# Design review: antibody Fv variants against a WYL domain-containing protein

The target is a WYL domain-containing protein from Methanococcus maripaludis.

Target sequence: MVINTLKTAIKSKKTVTFQYEGLPRVVEPHMIAITDTGKWILKAFQTWTFESRNRPDWKFFSIPNIKDLIMMNKSFESKKDFEKNQLYIDKIIIQV

Starting Fv, with VH and VL each numbered sequentially: VH: QVQLQESGPGLVKPSETLSLTCTVSGFTGKYYGDHWVRQAPGKGLEWLGVILYDGLPLYNTPFTSRLTISVDTSKNQFSLKLSSVTAADTAVYYCARTDEDDEVHWGQGTLVTVSS VL: EIVLTQSPDFQSVTPKEKVTITCRASQSVYSALHWYQQKPDQSPKLLIKHASTLVSGIPSRFSGSGSGTDFTLTINSLEAEDAATYYCQQISSLPPTFGQGTKLEIK

All structures and binding outcomes here come from computation, and none has been measured.

## 1. VL S92Y

The replacement S92Y in CDR-L3 is expected to reduce affinity sharply relative to the starting design, which remains the baseline. VL Ser92 hydrogen-bonds to target Gln19 and to the backbone of target Gly22. With tyrosine, the complex cannot be modelled reliably. The ring probably cannot fit where the small serine makes these bonds.

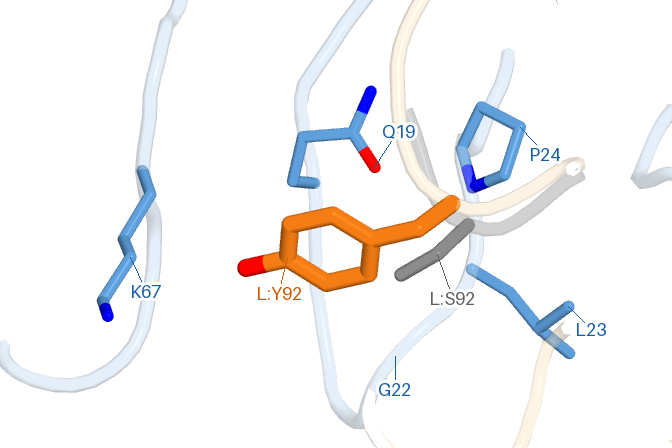
VL S92Y beside target Gln19, Gly22, Leu23 and Pro24, with the old side chain gray, the new one orange and target residues blue. The close-ups each come from a single predicted structure, whose polar contacts are dashed; the text follows the consensus of the predictions, so the two can differ.

## 2. VH D102K

D102K in CDR-H3 is far inferior by the score and is dropped. VH Asp102 lies against target Glu51 and Ser52, hydrogen-bonding to the latter through both side chain and backbone. Lysine might seem a remedy for the like charge on Glu51, yet it leaves the binding mode uncertain. A short hydrogen-bond acceptor may matter more here than an opposite charge.

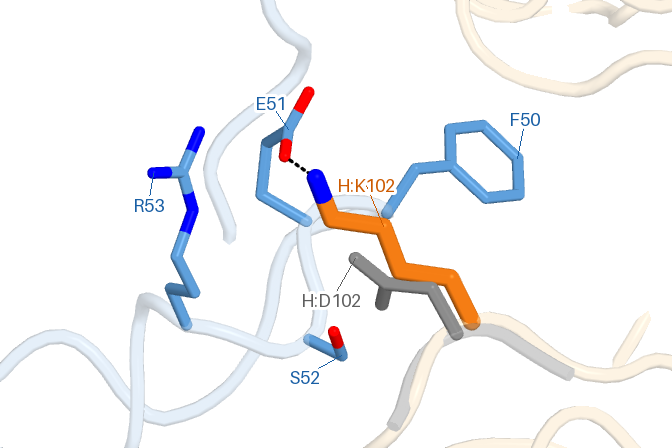
VH D102K with target Phe50, Glu51, Ser52 and Arg53.

## 3. VH L58K

In CDR-H2, L58K is expected to reduce affinity greatly, so leucine stays. VH Leu58 rests against target Trp48, whereas the lysine variant has no dependable placement on the target. A likely cause is the cost of bringing a charge into a hydrophobic patch.

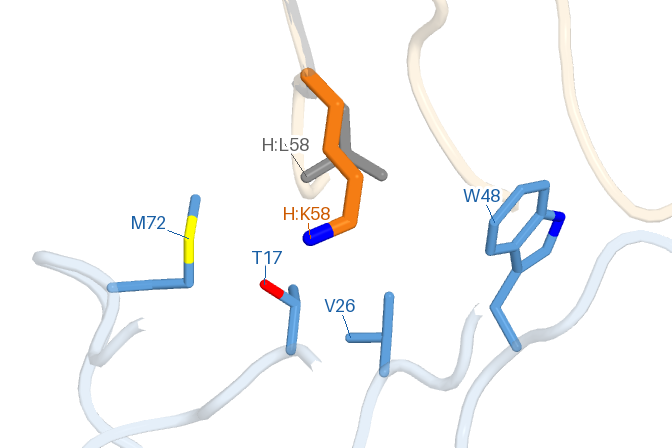
VH L58K laid onto the earlier design's pose, with target Val26, Trp48 and Met72.

## 4. VH V104H

V104H in CDR-H3 is superior by the score and becomes the baseline. Neither valine nor histidine makes a lasting contact with the target, and elsewhere VH Asp54 loses a backbone hydrogen bond to target Lys74. The contacts do not explain the gain, though an indirect effect on the shape of CDR-H3 is possible.

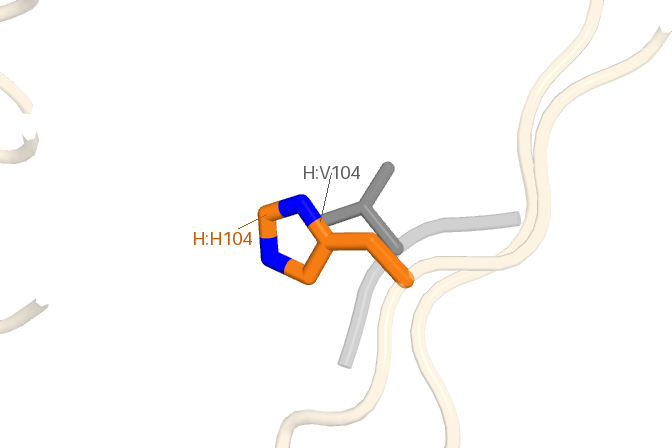
VH V104H, with no target residue near enough to be drawn.

## 5. VL Y30P

Y30P in CDR-L1 leaves predicted affinity about the same and is not kept. Proline lies against target Gly22 as tyrosine does, and VL Ser92 adds a backbone hydrogen bond to target Gln19. Covering this glycine apparently requires neither an aromatic ring nor a hydroxyl.

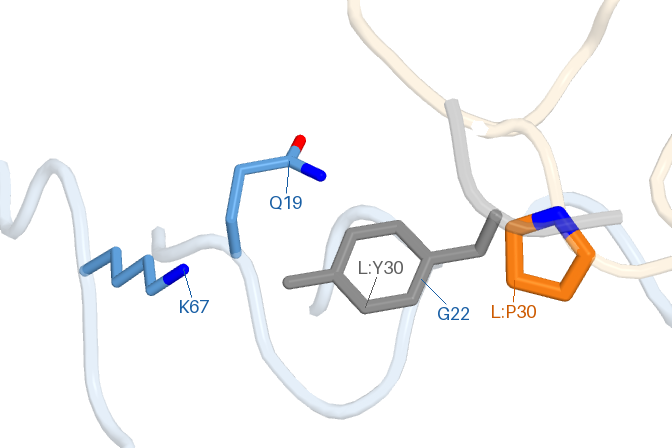
VL Y30P near target Gln19, Gly22 and Lys67.

## 6. VL I91P

With I91P in CDR-L3, the design is far inferior by the score, and the baseline stands. VL Ile91 makes hydrophobic contact with target Phe50, while the proline variant yields no trustworthy complex. Proline restricts the backbone and removes its amide hydrogen, which could distort the loop that also carries VL Ser92.

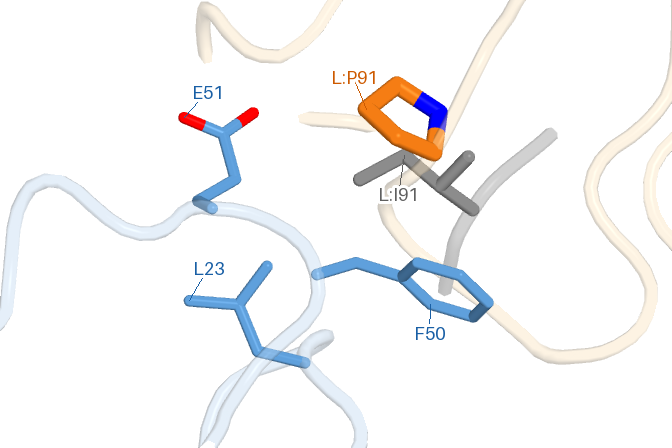
VL I91P with target Leu23, Phe50 and Glu51.

## 7. VL S92Y

S92Y, now made on the baseline carrying VH His104, is again expected to reduce affinity sharply and is discarded. VL Ser92 still bonds to target Gln19 and the Gly22 backbone in this baseline, and tyrosine again leaves the Fv without a convincing placement. The change in VH does not appear to ease the constraint on this part of VL.

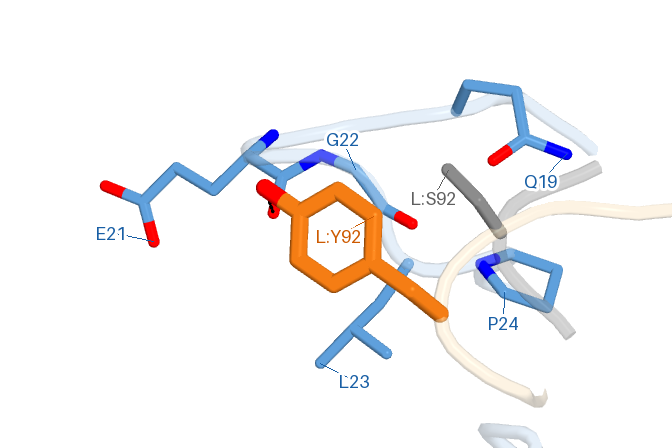
VL S92Y among target Gln19, Glu21, Gly22, Leu23 and Pro24.

## 8. VH D102H

D102H is inferior by the score, so aspartate remains. In the baseline, VH Asp102 hydrogen-bonds to both the side chain and the backbone of target Ser52. Histidine touches target Glu51 and Ser52 and bonds to their backbones, but lacks the bond to the serine hydroxyl. Together with the lysine result, this suggests that compact aspartate fits this target loop better than larger residues do.

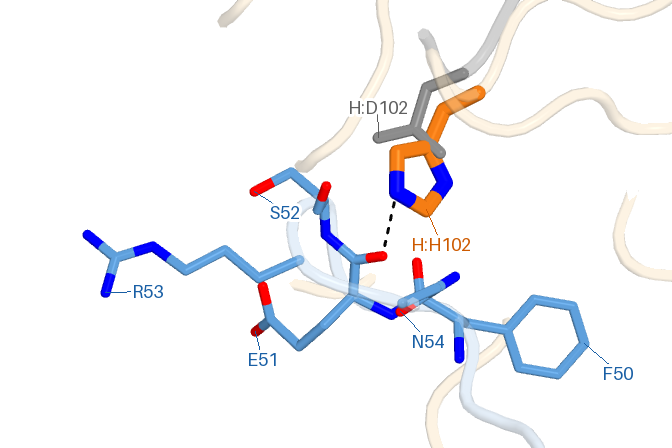
VH D102H along the target segment from Phe50 to Asn54.

## 9. VL P96E

The CDR-L3 replacement P96E is expected to reduce affinity greatly and is set aside. VL Pro96 sits against target Phe50, and no reliable arrangement emerges with glutamate. Placing a carboxylate beside a nonpolar ring and losing proline's rigidity could both contribute.

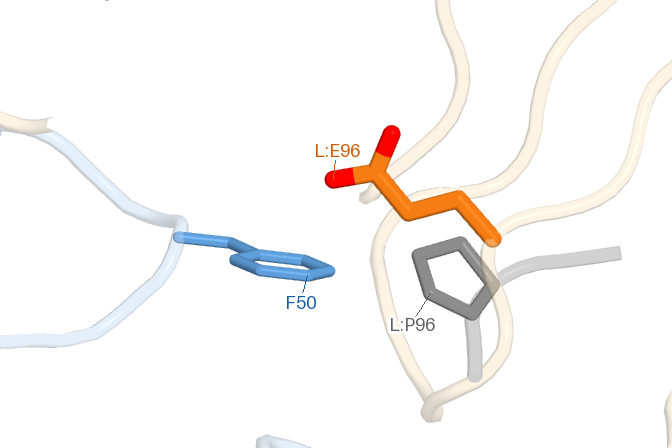
VL P96E next to target Phe50.

## 10. VL I91V

I91V is about level with the baseline by the score, and isoleucine is retained. Valine preserves the contact with target Phe50. Elsewhere, VH Trp47 reaches that ring, VH Leu52 meets target Val26, and VH Asp54 regains its backbone bond to target Lys74, all without net benefit. Unlike proline, valine keeps the branched shape and backbone preferences of isoleucine, which may be enough.

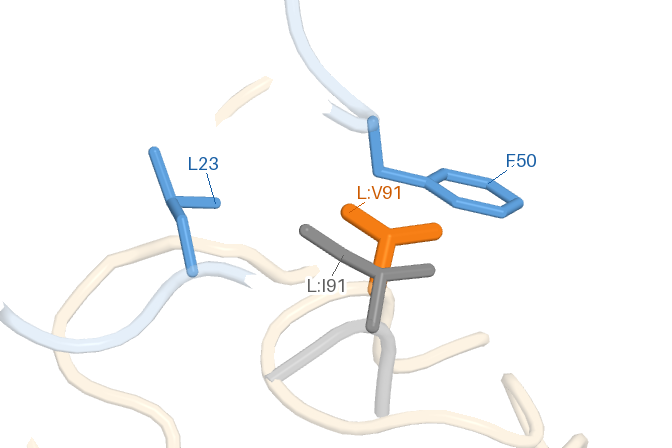
VL I91V with target Leu23 and Phe50.

## 11. VH L56W

L56W in CDR-H2 is expected to reduce affinity and is not carried forward. VH Leu56 lies along target Lys74, and tryptophan extends that contact to target Met72. VH Asp54 also gains a salt bridge to Lys74. However, VH Tyr53 loses its hydrogen bond to the backbone of target Thr47, and VH Lys30 comes near the like-charged target Arg55. The bulky ring may shift the VH loops at a cost greater than its added contact repays.

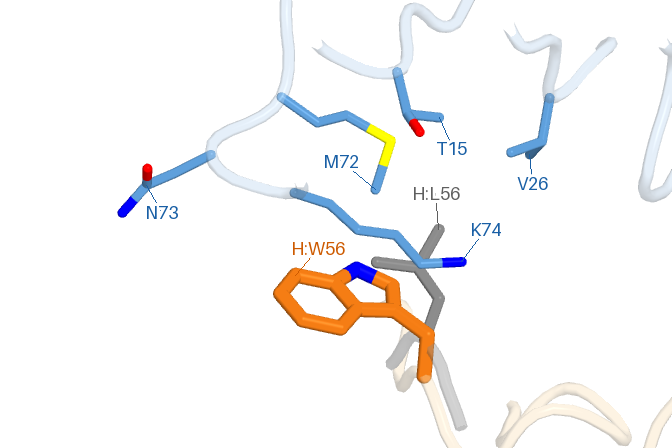
VH L56W near target Val26, Met72 and Lys74.

## 12. VL S92N

By the score, S92N is far inferior, and serine stays. Asparagine could in principle replace the serine's hydrogen bonds to target Gln19 and Gly22, but its complex is too uncertain to interpret. Since a modest enlargement fares poorly just as tyrosine does, the site seems to depend on serine's size and geometry as well as its polarity.

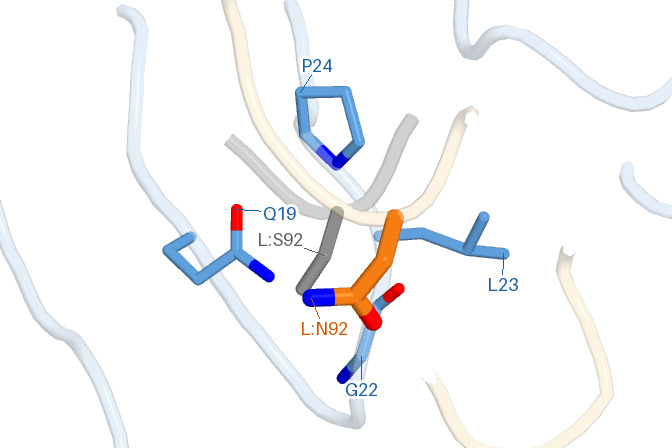
VL S92N with target Gln19, Gly22, Leu23 and Pro24.

## 13. VH T98D

T98D in CDR-H3 is expected to leave affinity essentially unchanged and is not adopted. Neither residue engages the target consistently. Elsewhere, VH Tyr32 gains contact with target Arg55 and VH Leu52 with target Val26, while VH Leu58 leaves target Trp48 and VH Asp54 approaches the like-charged target Glu28. These shifts may offset one another.

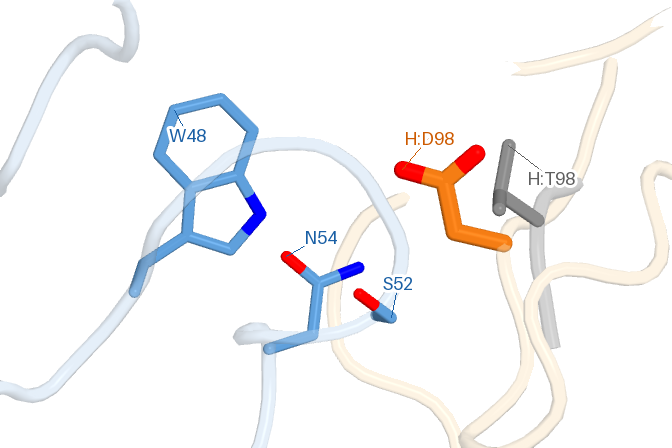
VH T98D with target Trp48, Ser52 and Asn54.

## 14. VH E100S

E100S in CDR-H3 is comparable by the score, so the baseline holds. VH Glu100 only grazes target Ser52 and Arg53, and serine is similarly peripheral to target Ser52 and Arg55. The negative charge seems to contribute little in this baseline, despite the nearby arginines.

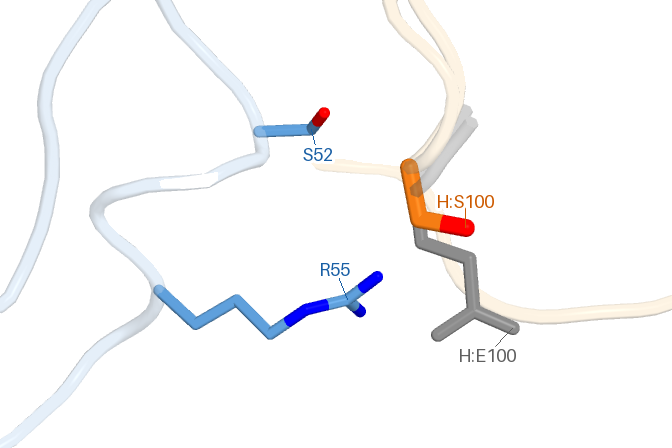
VH E100S beside target Ser52 and Arg55.

## 15. VL L94F

L94F in CDR-L3 is expected to reduce affinity steeply and is dropped. VL Leu94 fits against target Pro24 and Phe50, whereas phenylalanine gives no well-defined binding mode. Both side chains are hydrophobic, so shape is the likelier problem: a broad, rigid ring may not fit the space that leucine occupies.

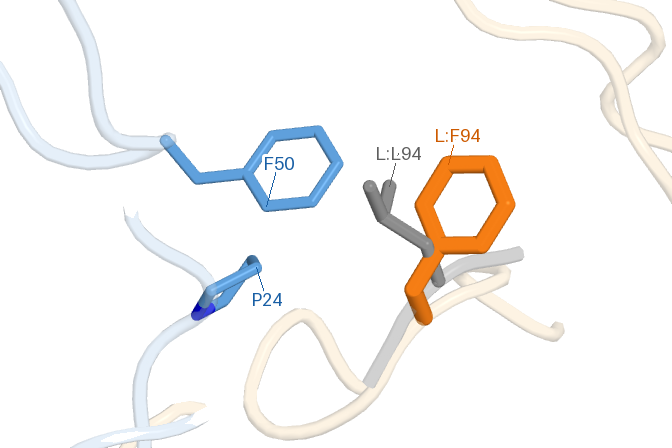
VL L94F with target Pro24 and Phe50.

## 16. VH G33A

G33A in CDR-H1 is expected to enhance affinity greatly and joins V104H in the baseline. VH Gly33 has no persistent target contact, but the alanine methyl group meets target Trp48. Around it, VH Tyr53 also gains contact with Trp48, VH Tyr31 with target Pro56, and VH Leu52 with target Val26.

In exchange, VH Leu58 leaves Trp48, VL Pro96 leaves target Phe50, and VH Asp102 loses its bond to the target Ser52 backbone. The methyl plausibly fills a small gap and steadies CDR-H1, allowing closer packing around the tryptophan that outweighs those losses.

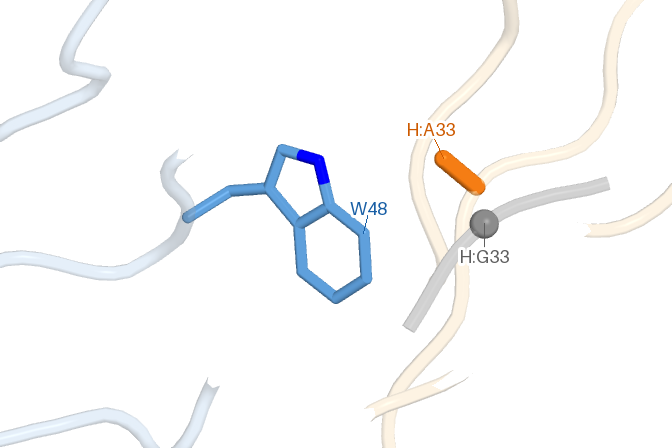
VH G33A next to target Trp48.

## 17. VL Y30W

Y30W makes no clear difference to predicted affinity, and tyrosine is kept. Tryptophan retains the contact with target Gly22 and extends to target Glu21. Among other shifts, VL Ser92 bonds to target Gln19 through its backbone instead of its side chain, and VH Tyr53 trades target Trp48 for Pro56. With proline, tyrosine and tryptophan performing alike, side-chain size seems to matter little at VL position 30.

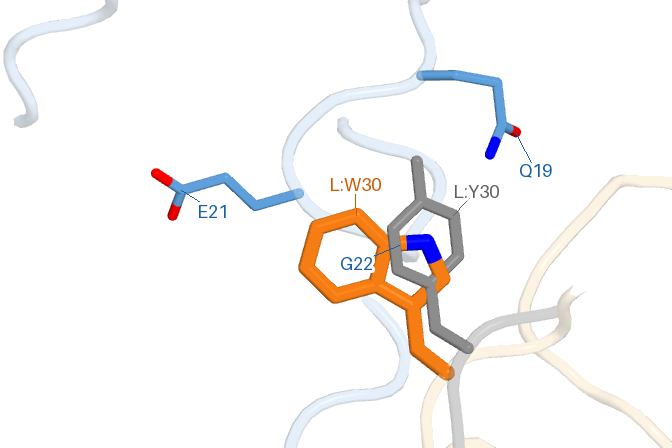
VL Y30W near target Gln19, Glu21 and Gly22.

## 18. VH Y31R

Y31R in CDR-H1 is inferior by the score and is not retained. Arginine touches target Pro56 as tyrosine does, but VH Tyr53 loses its packing against target Thr47. An aromatic face probably suits the proline ring better than a flexible, charged chain does, especially on a target loop that already carries arginines.

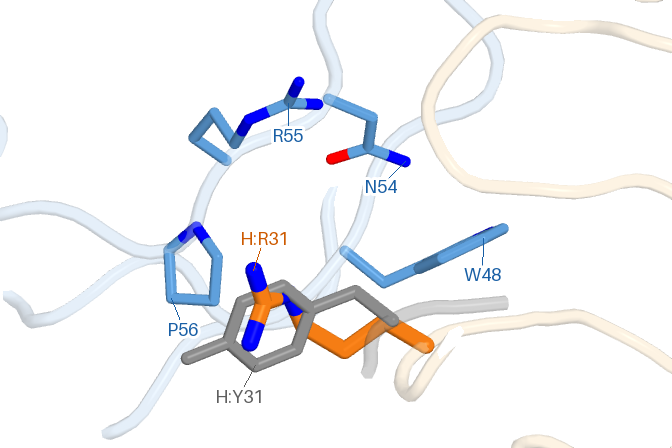
VH Y31R with target Trp48, Asn54, Arg55 and Pro56.

## The best-ranked design

The best design in the series is the baseline from round 16, carrying VH G33A and VH V104H with VL unchanged. It is far superior to the starting design by the score, and its interface is modelled with confidence.

Final Fv: VH: QVQLQESGPGLVKPSETLSLTCTVSGFTGKYYADHWVRQAPGKGLEWLGVILYDGLPLYNTPFTSRLTISVDTSKNQFSLKLSSVTAADTAVYYCARTDEDDEHHWGQGTLVTVSS VL: EIVLTQSPDFQSVTPKEKVTITCRASQSVYSALHWYQQKPDQSPKLLIKHASTLVSGIPSRFSGSGSGTDFTLTINSLEAEDAATYYCQQISSLPPTFGQGTKLEIK

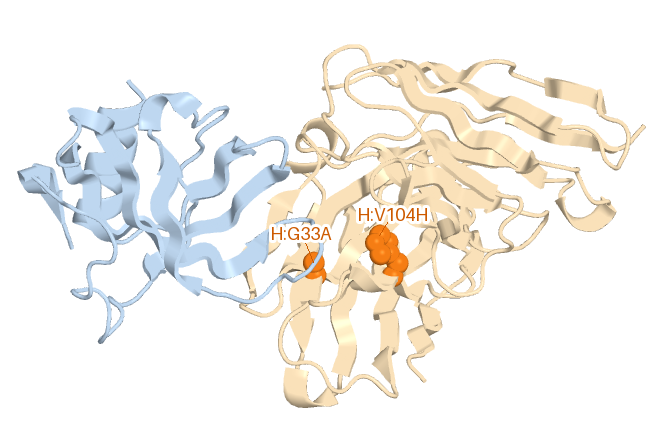
The whole final complex, with the target pale blue, the binder pale orange and the side chains from VH G33A and V104H as orange spheres.

## What this target wants from a binder

The predictions favor closely fitted, uncharged side chains around target Trp48 and Phe50. VH Ala33, Leu52 and Tyr53 surround Trp48, with alanine much preferred to glycine, and Tyr53 also bonds to the target Thr47 backbone. VH His35 and VL Ile91 meet Phe50, and valine serves about as well as that isoleucine. Around this core, the models prefer tyrosine at VH 31 against target Pro56, leucine at VL 94 against target Pro24, and leucines at VH 56 and 58 by target Met72.

Among polar contacts, they favor serine at VL 92 for its bonds to target Gln19 and Gly22, and aspartate at VH 102 beside target Glu51, although its Ser52 bonds are absent from the final model. There, VH Glu100 forms backbone bonds with target Arg53 and Asn54 and a salt bridge with Arg55, so its earlier tolerance of serine may not carry over. Histidine is favored at VH 104 without a direct contact, while VL 30 and VH 98 tolerate the replacements tried.

The predictions argue against added bulk at VL 92, VL 94 and VH 56, and against proline at VL 91. They also disfavor lysine or histidine at VH 102, and the charged residues tried at VH 31, VH 58 and VL 96.